Substitutions in an antibody Fv against a glutaredoxin domain-containing protein

The target is a glutaredoxin domain-containing protein from Bacilli, or one domain of it: MKTHAVLYTKPNCPACKMTTKWFDRLGYPYQNTYYGNADKSNTIDVSAEDKRKREWSQHKVERLKAKYHIQQLPLVKIVDDEGNLIEYWSGFRPNKINQYAN

The starting Fv, numbered sequentially along its heavy (H:) and light (L:) chains, is: VH: QVQLVQSGAEVKKPGASVKVSCKGSGYIFRLNHIHWVRQAPGQRLEWIGEILPVFGVIKYNQKFKGRVTLTVDISASTAYMELSSLRSEDTAVYYCARESVLTGQPIIGIWGQGTLVTVSS VL: DVVMTQSPLSLPVTPGEPASISCRSSQSLLSYGGIGELNWYLQKPGQSPQLLIYGISNRFSGVPDRFSGSGSGTDFTLKISRVEAEDVGVYYCMQDYADPDTFGQGTKVEIK

The predicted pose of the binder on its target:
Amino acid sequence: MKTHAVLYTKPNCPACKMTTKWFDRLGYPYQNTYYGNADKSNTIDVSAEDKRKREWSQHKVERLKAKYHIQQLPLVKIVDDEGNLIEYWSGFRPNKINQYAN
Amino acid sequence: QVQLVQSGAEVKKPGASVKVSCKGSGYIFRLNHIHWVRQAPGQRLEWIGEILPVFGVIKYNQKFKGRVTLTVDISASTAYMELSSLRSEDTAVYYCARESVLTGQPIIGIWGQGTLVTVSS
Amino acid sequence: DVVMTQSPLSLPVTPGEPASISCRSSQSLLSYGGIGELNWYLQKPGQSPQLLIYGISNRFSGVPDRFSGSGSGTDFTLKISRVEAEDVGVYYCMQDYADPDTFGQGTKVEIK
């Protein structure tokens, strides 16, 4: 039984940070797809490129939420060694994370 | 081993409907998106839509919305694509394909063998 | 819809020579942080399409390293460093950045 987690995260996401910390603490392997610039920062003056990056990140997050019928990040997928999706959830779910750690 | 097996070729008249099946095996059917893509003779591949079986969440290509219906039978591990009001330009090979989870990206990875649908008068 | 335009549409090659296929999108496929929305498929004669490259430049499992992808914005390229007989078929680029997903016309690679 070889499984790992695939995470989808964004900036300014406490549940994302807690989820990665929990996997790190338990030594469970994971990959993290990070949608940088998904949240609007409260900056007065941002470059045109930073605005484009922010739009891209928001676009990706919104598509992901619709695709998996979820309301929040992180999206956590448990994948086997053949690339098959075994389970997924959204948000910080320590009870679910603990089920995969020994 | 992951496998998608589709129903056999169909010949239809204009105005009829066709329903193509796609049986998945070797993976957890209810959790993995199935896509439908077609290829008319001499034309490019054309995405029709996708369905997540467990929740019945569907996204259609707007070009086909109103004529295409995607469904699943989870107990039979089978996806279906039904296309109605057939026209001659709907003559194509219809593929089902399953998403693969690759480096954190949901990518169309594993394809069925295809089902030829011929629409002729 | 995002229109994907491939060139050339036909590409005869001699075994052992390099091949290069261009794919252009009608709008920018913004790709930041190494997350790309441009994929490449090969359809060998009589077969279903198979994934070669995903996220612009990542090879799918089992794909030889003679295949490489690159590009950004609206211009993308698939390269085969040394074409082999088994590489014949039709190559398609595909974007999954915007709804609906769209494919290029295909580039037929054949031995000549």

All structures and binding effects described here are computed predictions, and none has been measured.

Round 1 makes H:E99Y in CDR-H3, which is predicted to hinder binding greatly. The glutamate forms a salt bridge with K67 of the target (target residues carry no prefix). Tyrosine still hydrogen bonds to this lysine but cannot balance its charge, and the positive H:K59 now lies near it too. Both the lost charge and the bulky ring probably contribute.

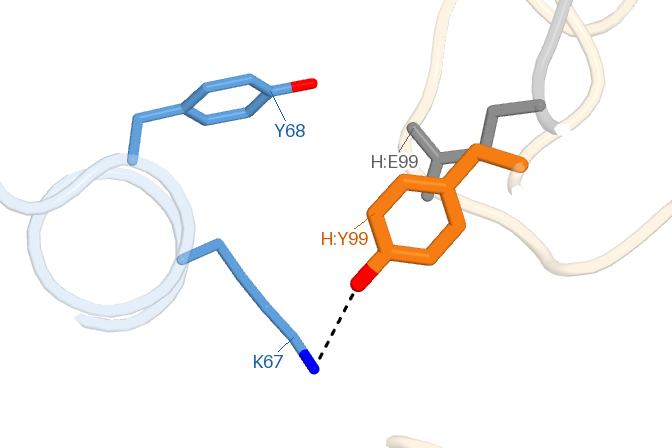
H:E99Y beside K67 and Y68, with the old side chain gray, the new one orange and the target's residues blue. Only one of the repeated predictions is pictured each time, with dashes for its possible hydrogen bonds; a bond that most other predictions lack is treated as absent in the text.

In round 2, the H:H33Y variant is predicted to be a far weaker binder than the running best. The CDR-H1 histidine hydrogen bonds to the backbone of K67 and rests against K67 and Y68. Tyrosine keeps the K67 contacts but loses Y68, and contacts shift as far away as CDR-L1. The larger ring seems to disturb how the whole Fv sits.

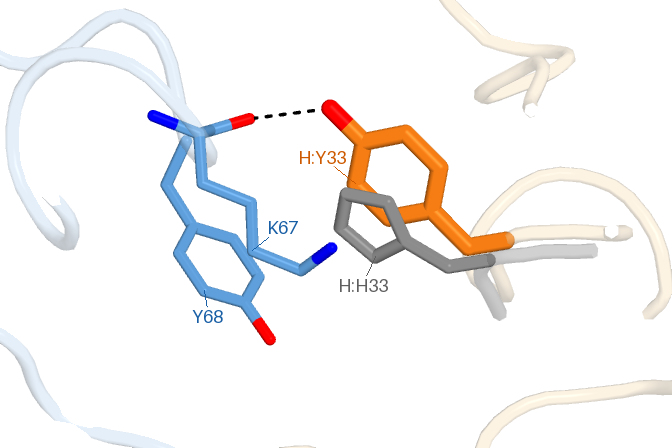
H:H33Y with target residues K67 and Y68.

With H:E99D in round 3, the binder is expected to hold the target more loosely. Aspartate preserves the salt bridge to K67, yet H:V101 loses V79 and L:L30 loses W56. Charge alone appears insufficient here: a shorter acid may reach the lysine only at a cost elsewhere.

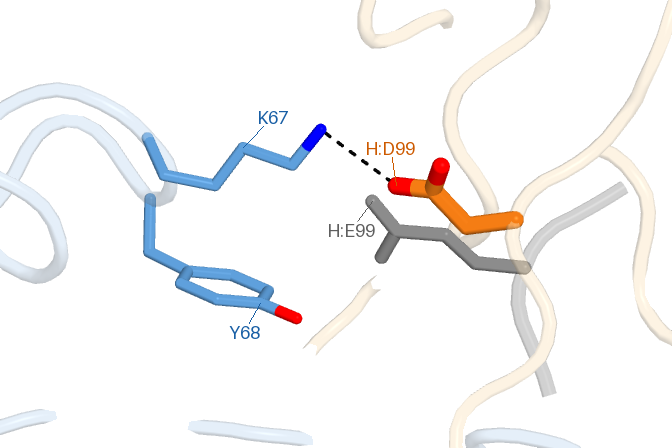
H:E99D next to the target's K67 and Y68.

Round 4 combines H:L31D + H:R98S + L:S31M, giving a far worse predicted binder than the running best. Beforehand, H:R98 hydrogen bonds to N84, H:L31 grazes L85, I86 and E87, and L:S31 grazes W56. The variant cannot be placed on the target with confidence, so its contacts offer no explanation, and no single substitution can be blamed.

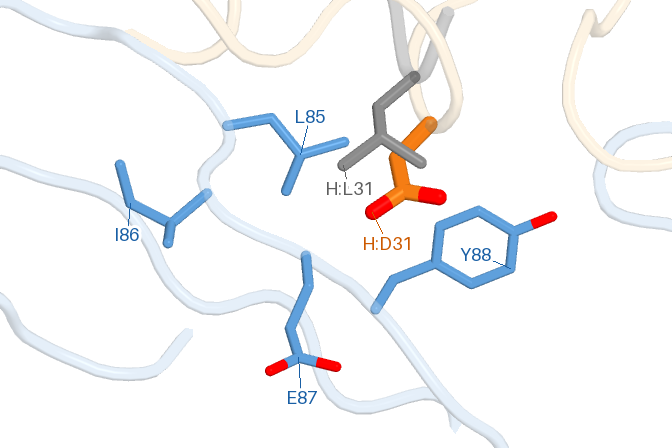
H:L31D with target residues L85, I86, E87 and Y88.

Round 5 tries H:L31Q alone, and it strongly hinders modelled binding. Glutamine settles against L85, which leucine only brushes, while in CDR-L1 the backbone hydrogen bond from L:L30 to W56 and the contact of L:I35 with Y35 disappear. A polar amide may be poorly suited to the hydrophobic surface around L85 and I86.

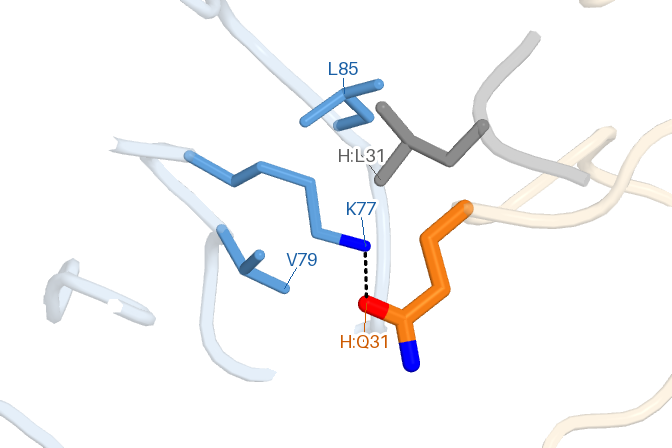
H:L31Q near the target's K77, V79 and L85, with the old binder laid onto the new pose.

The round 6 variant, H:Y27N + H:N32V + L:I35L, is computed to be much weaker than the running best. Position H:27 gives up a faint contact with N84, H:V32 leans on L85, and L:L35 keeps W56 but not Y35. H:E99 also trades its salt bridge with K67 for a hydrogen bond to Y68. That trade is plausibly costly, though it cannot be traced to one substitution.

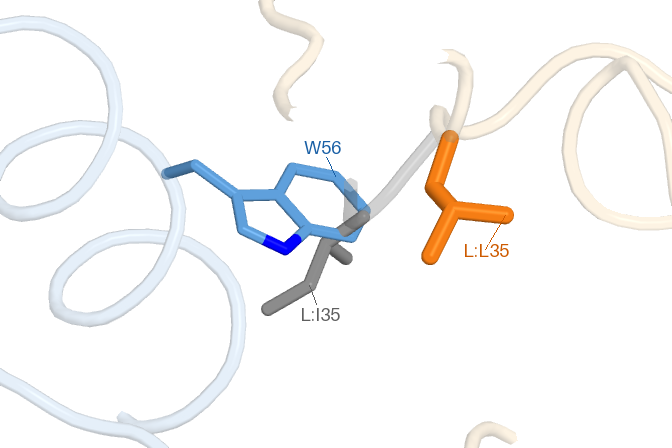
L:I35L beside the target's W56, with the old binder superimposed on the new pose.

With H:E50D in round 7, the binder is predicted to bind about as before. The CDR-H2 glutamate forms a salt bridge with K67, which the shorter aspartate hardly reaches. This bridge seems dispensable, perhaps because H:E99 also pairs with the lysine. The starting design remains the running best.

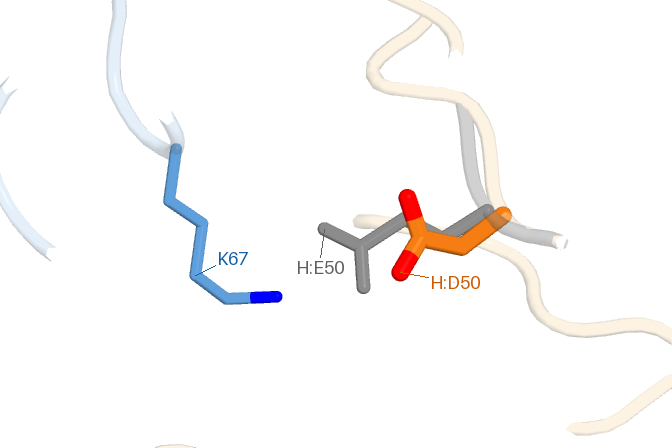
H:E50D with target residue K67.

In round 8, L:E37D gives a better predicted binder than the running best and is carried forward. The CDR-L1 glutamate both lies against K60, on a target helix, and forms a salt bridge with it. Aspartate keeps only the bridge, and nearby L:I35 gains contact with T33. The shorter acid may pair the charge with less crowding.

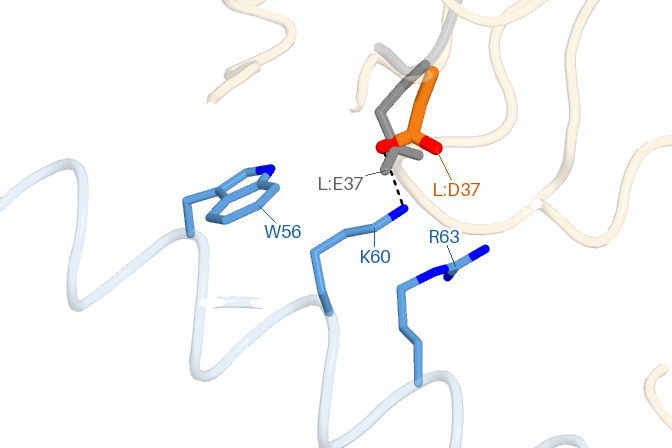
L:E37D with the target's W56, K60 and R63.

Round 9 introduces H:L52R in CDR-H2, which hinders predicted binding. Leucine lies against Y68, whereas arginine turns to Y88 and hydrogen bonds to it. H:L31 loses L85 and Y88, and H:H33 loses its hydrogen bond to the K67 backbone. A long, positive side chain close to K67 probably unsettles its neighbours.

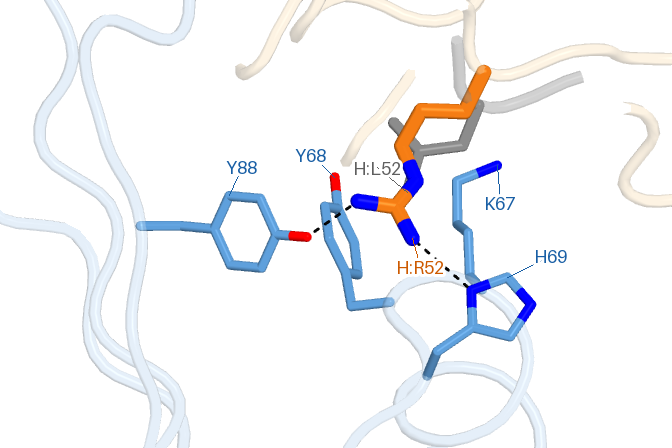
H:L52R among target residues K67, Y68, H69 and Y88.

In round 10, the L:D99Q variant is modelled as a far weaker binder than the running best. The CDR-L3 aspartate forms a salt bridge with R63, while neutral glutamine makes only glancing contact. Although H:K59 no longer sits near the like charge of R63, this does not compensate, which suggests that the bridge is a major anchor.

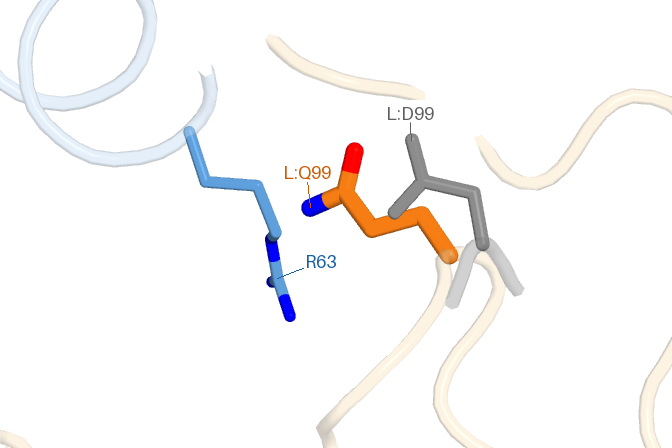
L:D99Q next to the target's R63.

Once H:P106D is made in round 11, the binder is expected to hold the target more tightly, and this variant becomes the running best. The CDR-H3 proline simply rests against K67. Aspartate keeps that contact, touches and hydrogen bonds to Y68, and forms a salt bridge with K77 on a target strand. An acid apparently suits this site between lysines, where proline has no polar side chain to offer.

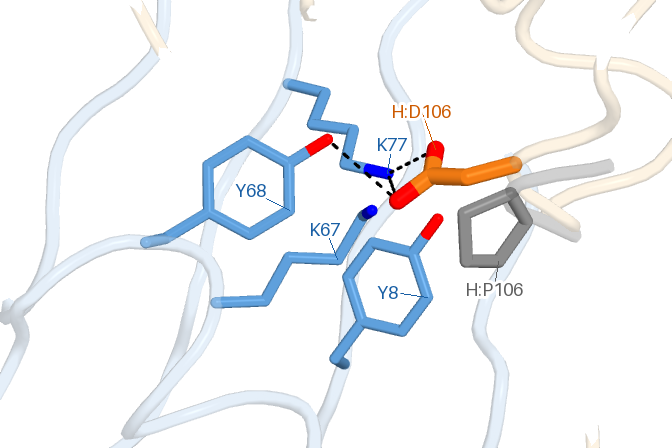
H:P106D with target residues Y8, K67, Y68 and K77.

Round 12 makes H:L52D + H:K59W + H:T103Y, a worse predicted binder than the running best. H:D52 gives up leucine's contacts with Y68 and Y88, H:W59 removes a like charge near R63 but finds no steady partner, and H:Y103 loses the backbone hydrogen bond to Q31. H:H33 and H:D106 also lose their packing with Y68. These losses seem to outweigh a new salt bridge from H:D106 to K67, but the share of each substitution is unknown.

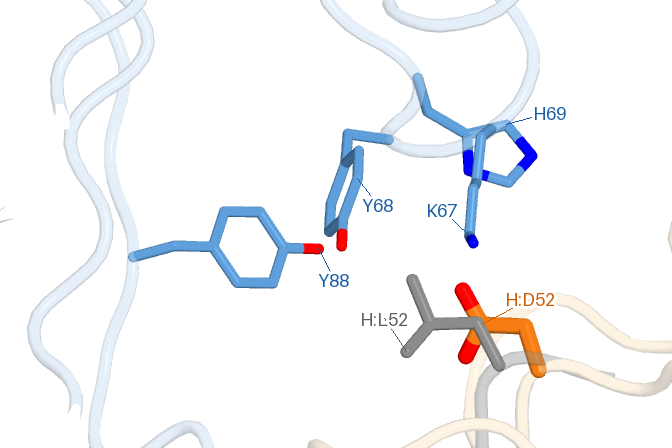
H:L52D near the target's K67, Y68, H69 and Y88.

In round 13, L:L30A is roughly neutral for predicted binding and is not kept. Leucine lies across the helical residues R52, E55 and W56, while alanine makes a hydrogen bond to W56 through its backbone. That bond may offset the lost packing, or the large side chain may contribute little.

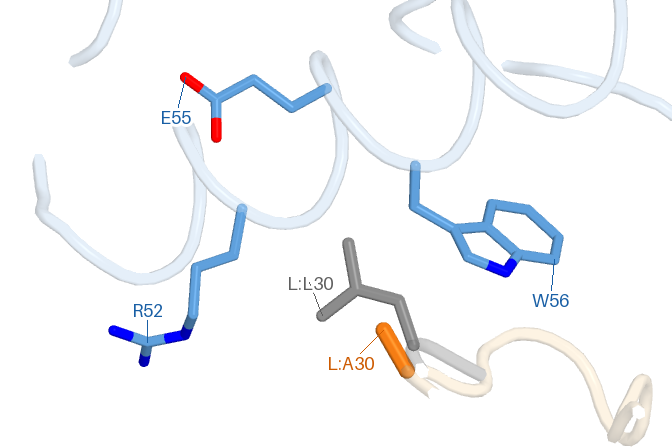
L:L30A alongside target residues R52, E55 and W56.

The round 14 variant, H:S100T, differs little from the running best in computed binding and is set aside. The CDR-H3 serine skims E82 and G83, and threonine, with its extra methyl group, sits against G83. Elsewhere L:Y32 gains R52 as H:V101 loses K77, so the small changes may cancel.

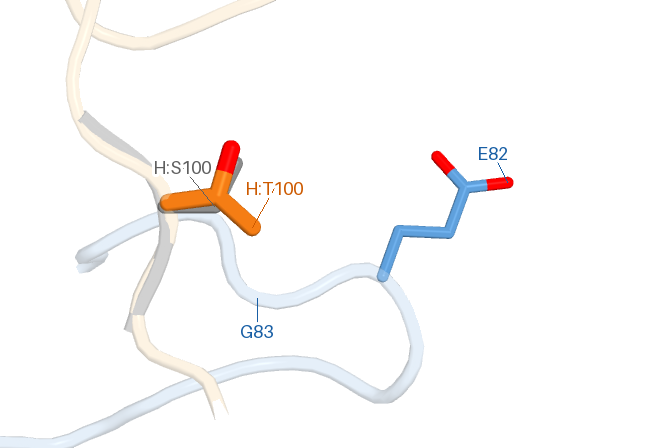
H:S100T beside the target's E82 and G83.

With H:L52V in round 15, the binder is modelled to bind much as before, and leucine stays. Valine loses the contacts with Y68 and Y88, and H:H33 loses Y68 and its hydrogen bond to K67, while H:F55 gains H69. The contacts do not explain why this costs so little, but a small hydrophobic residue appears easier to accommodate here than arginine.

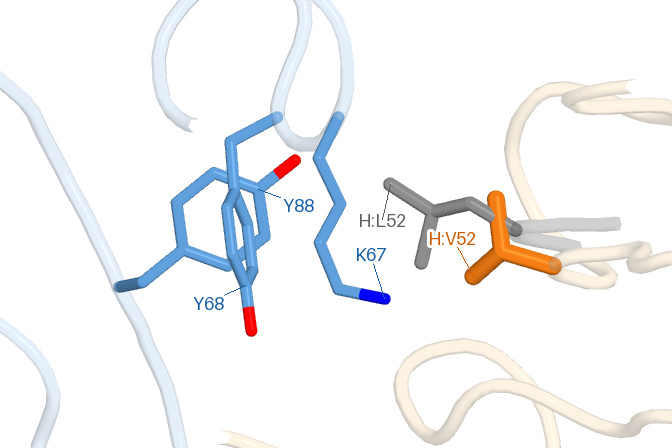
H:L52V with target residues K67, Y68 and Y88.

In round 16, L:D96E gives about as good a predicted binder as the running best and is not carried forward. Both acids hydrogen bond to R63 through their own backbone, so side-chain length at this CDR-L3 position probably matters little.

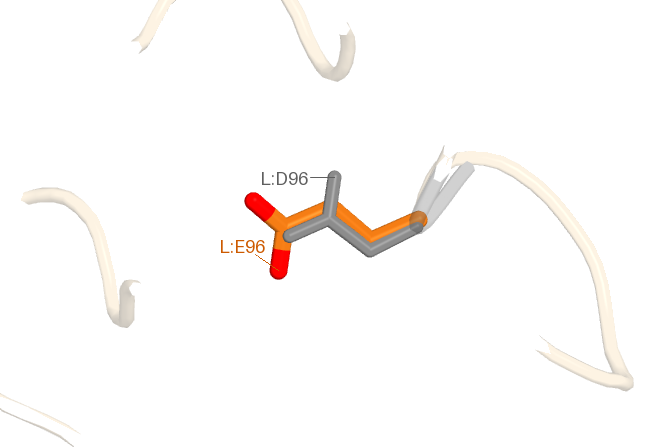
L:D96E, with no target residue close enough to be drawn.

Round 17 makes H:N32H + H:F55V + H:T103G, which helps predicted binding, and all three are carried forward. H:H32 keeps asparagine's contact with L85 and its hydrogen bond to that residue's backbone, and adds contact with N84. H:V55, like the phenylalanine before it, only skirts the target, and H:G103 gives up the backbone hydrogen bond to Q31. Around them, H:L31 gains L85, H:V54 gains Y88 and H:V101 gains G83. A closer fit from G83 to Y88 is the likely benefit, and the credit belongs to the set.

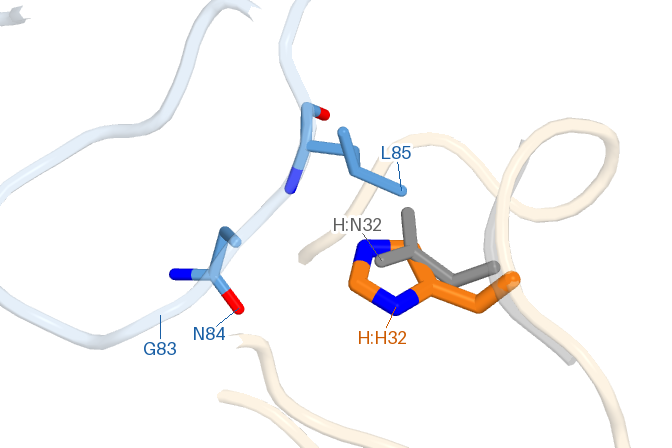
H:N32H next to the target's G83, N84 and L85.

In round 18, the H:V101H variant is predicted to be essentially no different from the running best, and valine is retained. Valine nestles among K77, V79, G83 and L85. Histidine keeps K77, L85 and the backbone-to-backbone hydrogen bond with G83, and adds a hydrogen bond to K77. That gain may balance the lost packing with V79 and G83, and between H:H32 and N84.

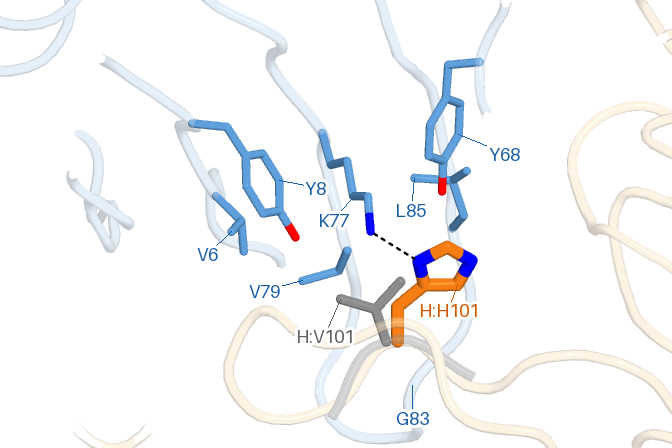
H:V101H among target residues V6, Y8, Y68, K77, V79, G83 and L85.

The overall best design carries L:E37D + H:P106D + H:N32H + H:F55V + H:T103G. Its interface is modelled with confidence, and it is predicted to bind far better than the start: VH: QVQLVQSGAEVKKPGASVKVSCKGSGYIFRLHHIHWVRQAPGQRLEWIGEILPVVGVIKYNQKFKGRVTLTVDISASTAYMELSSLRSEDTAVYYCARESVLGGQDIIGIWGQGTLVTVSS VL: DVVMTQSPLSLPVTPGEPASISCRSSQSLLSYGGIGDLNWYLQKPGQSPQLLIYGISNRFSGVPDRFSGSGSGTDFTLKISRVEAEDVGVYYCMQDYADPDTFGQGTKVEIK

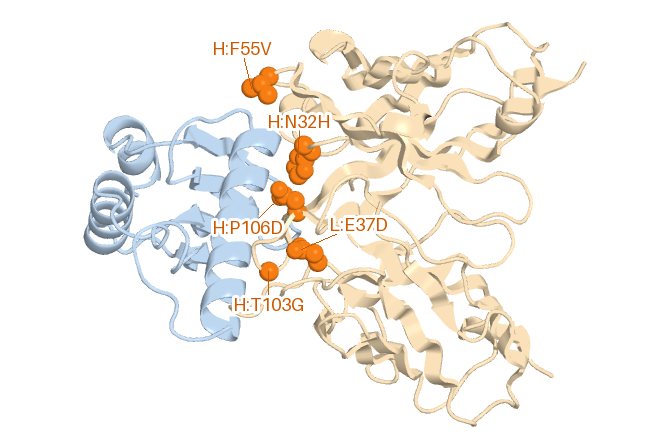
The whole final complex, with the target pale blue, the binder pale orange and the side chains that differ from the start as orange spheres.

Against this target, the predictions favor acids of suitable length facing its basic residues: glutamate at H:99 for K67, and aspartate at L:99 for R63, at L:37 for K60 and at H:106 for K77. Around these salt bridges they favor histidine at H:33 against K67 and Y68, leucine at H:31 against L85, I86 and Y88, and leucine or valine at H:52. H:H32, H:V55 and H:G103 are favored as a set, while H:50, H:100, H:101, L:30 and L:96 tolerate the one alternative tried at each. The predictions argue against removing the charge at H:99 or L:99, shortening the acid at H:99, enlarging H:33 to tyrosine, making H:31 polar, or putting arginine, and possibly any charged residue, at H:52.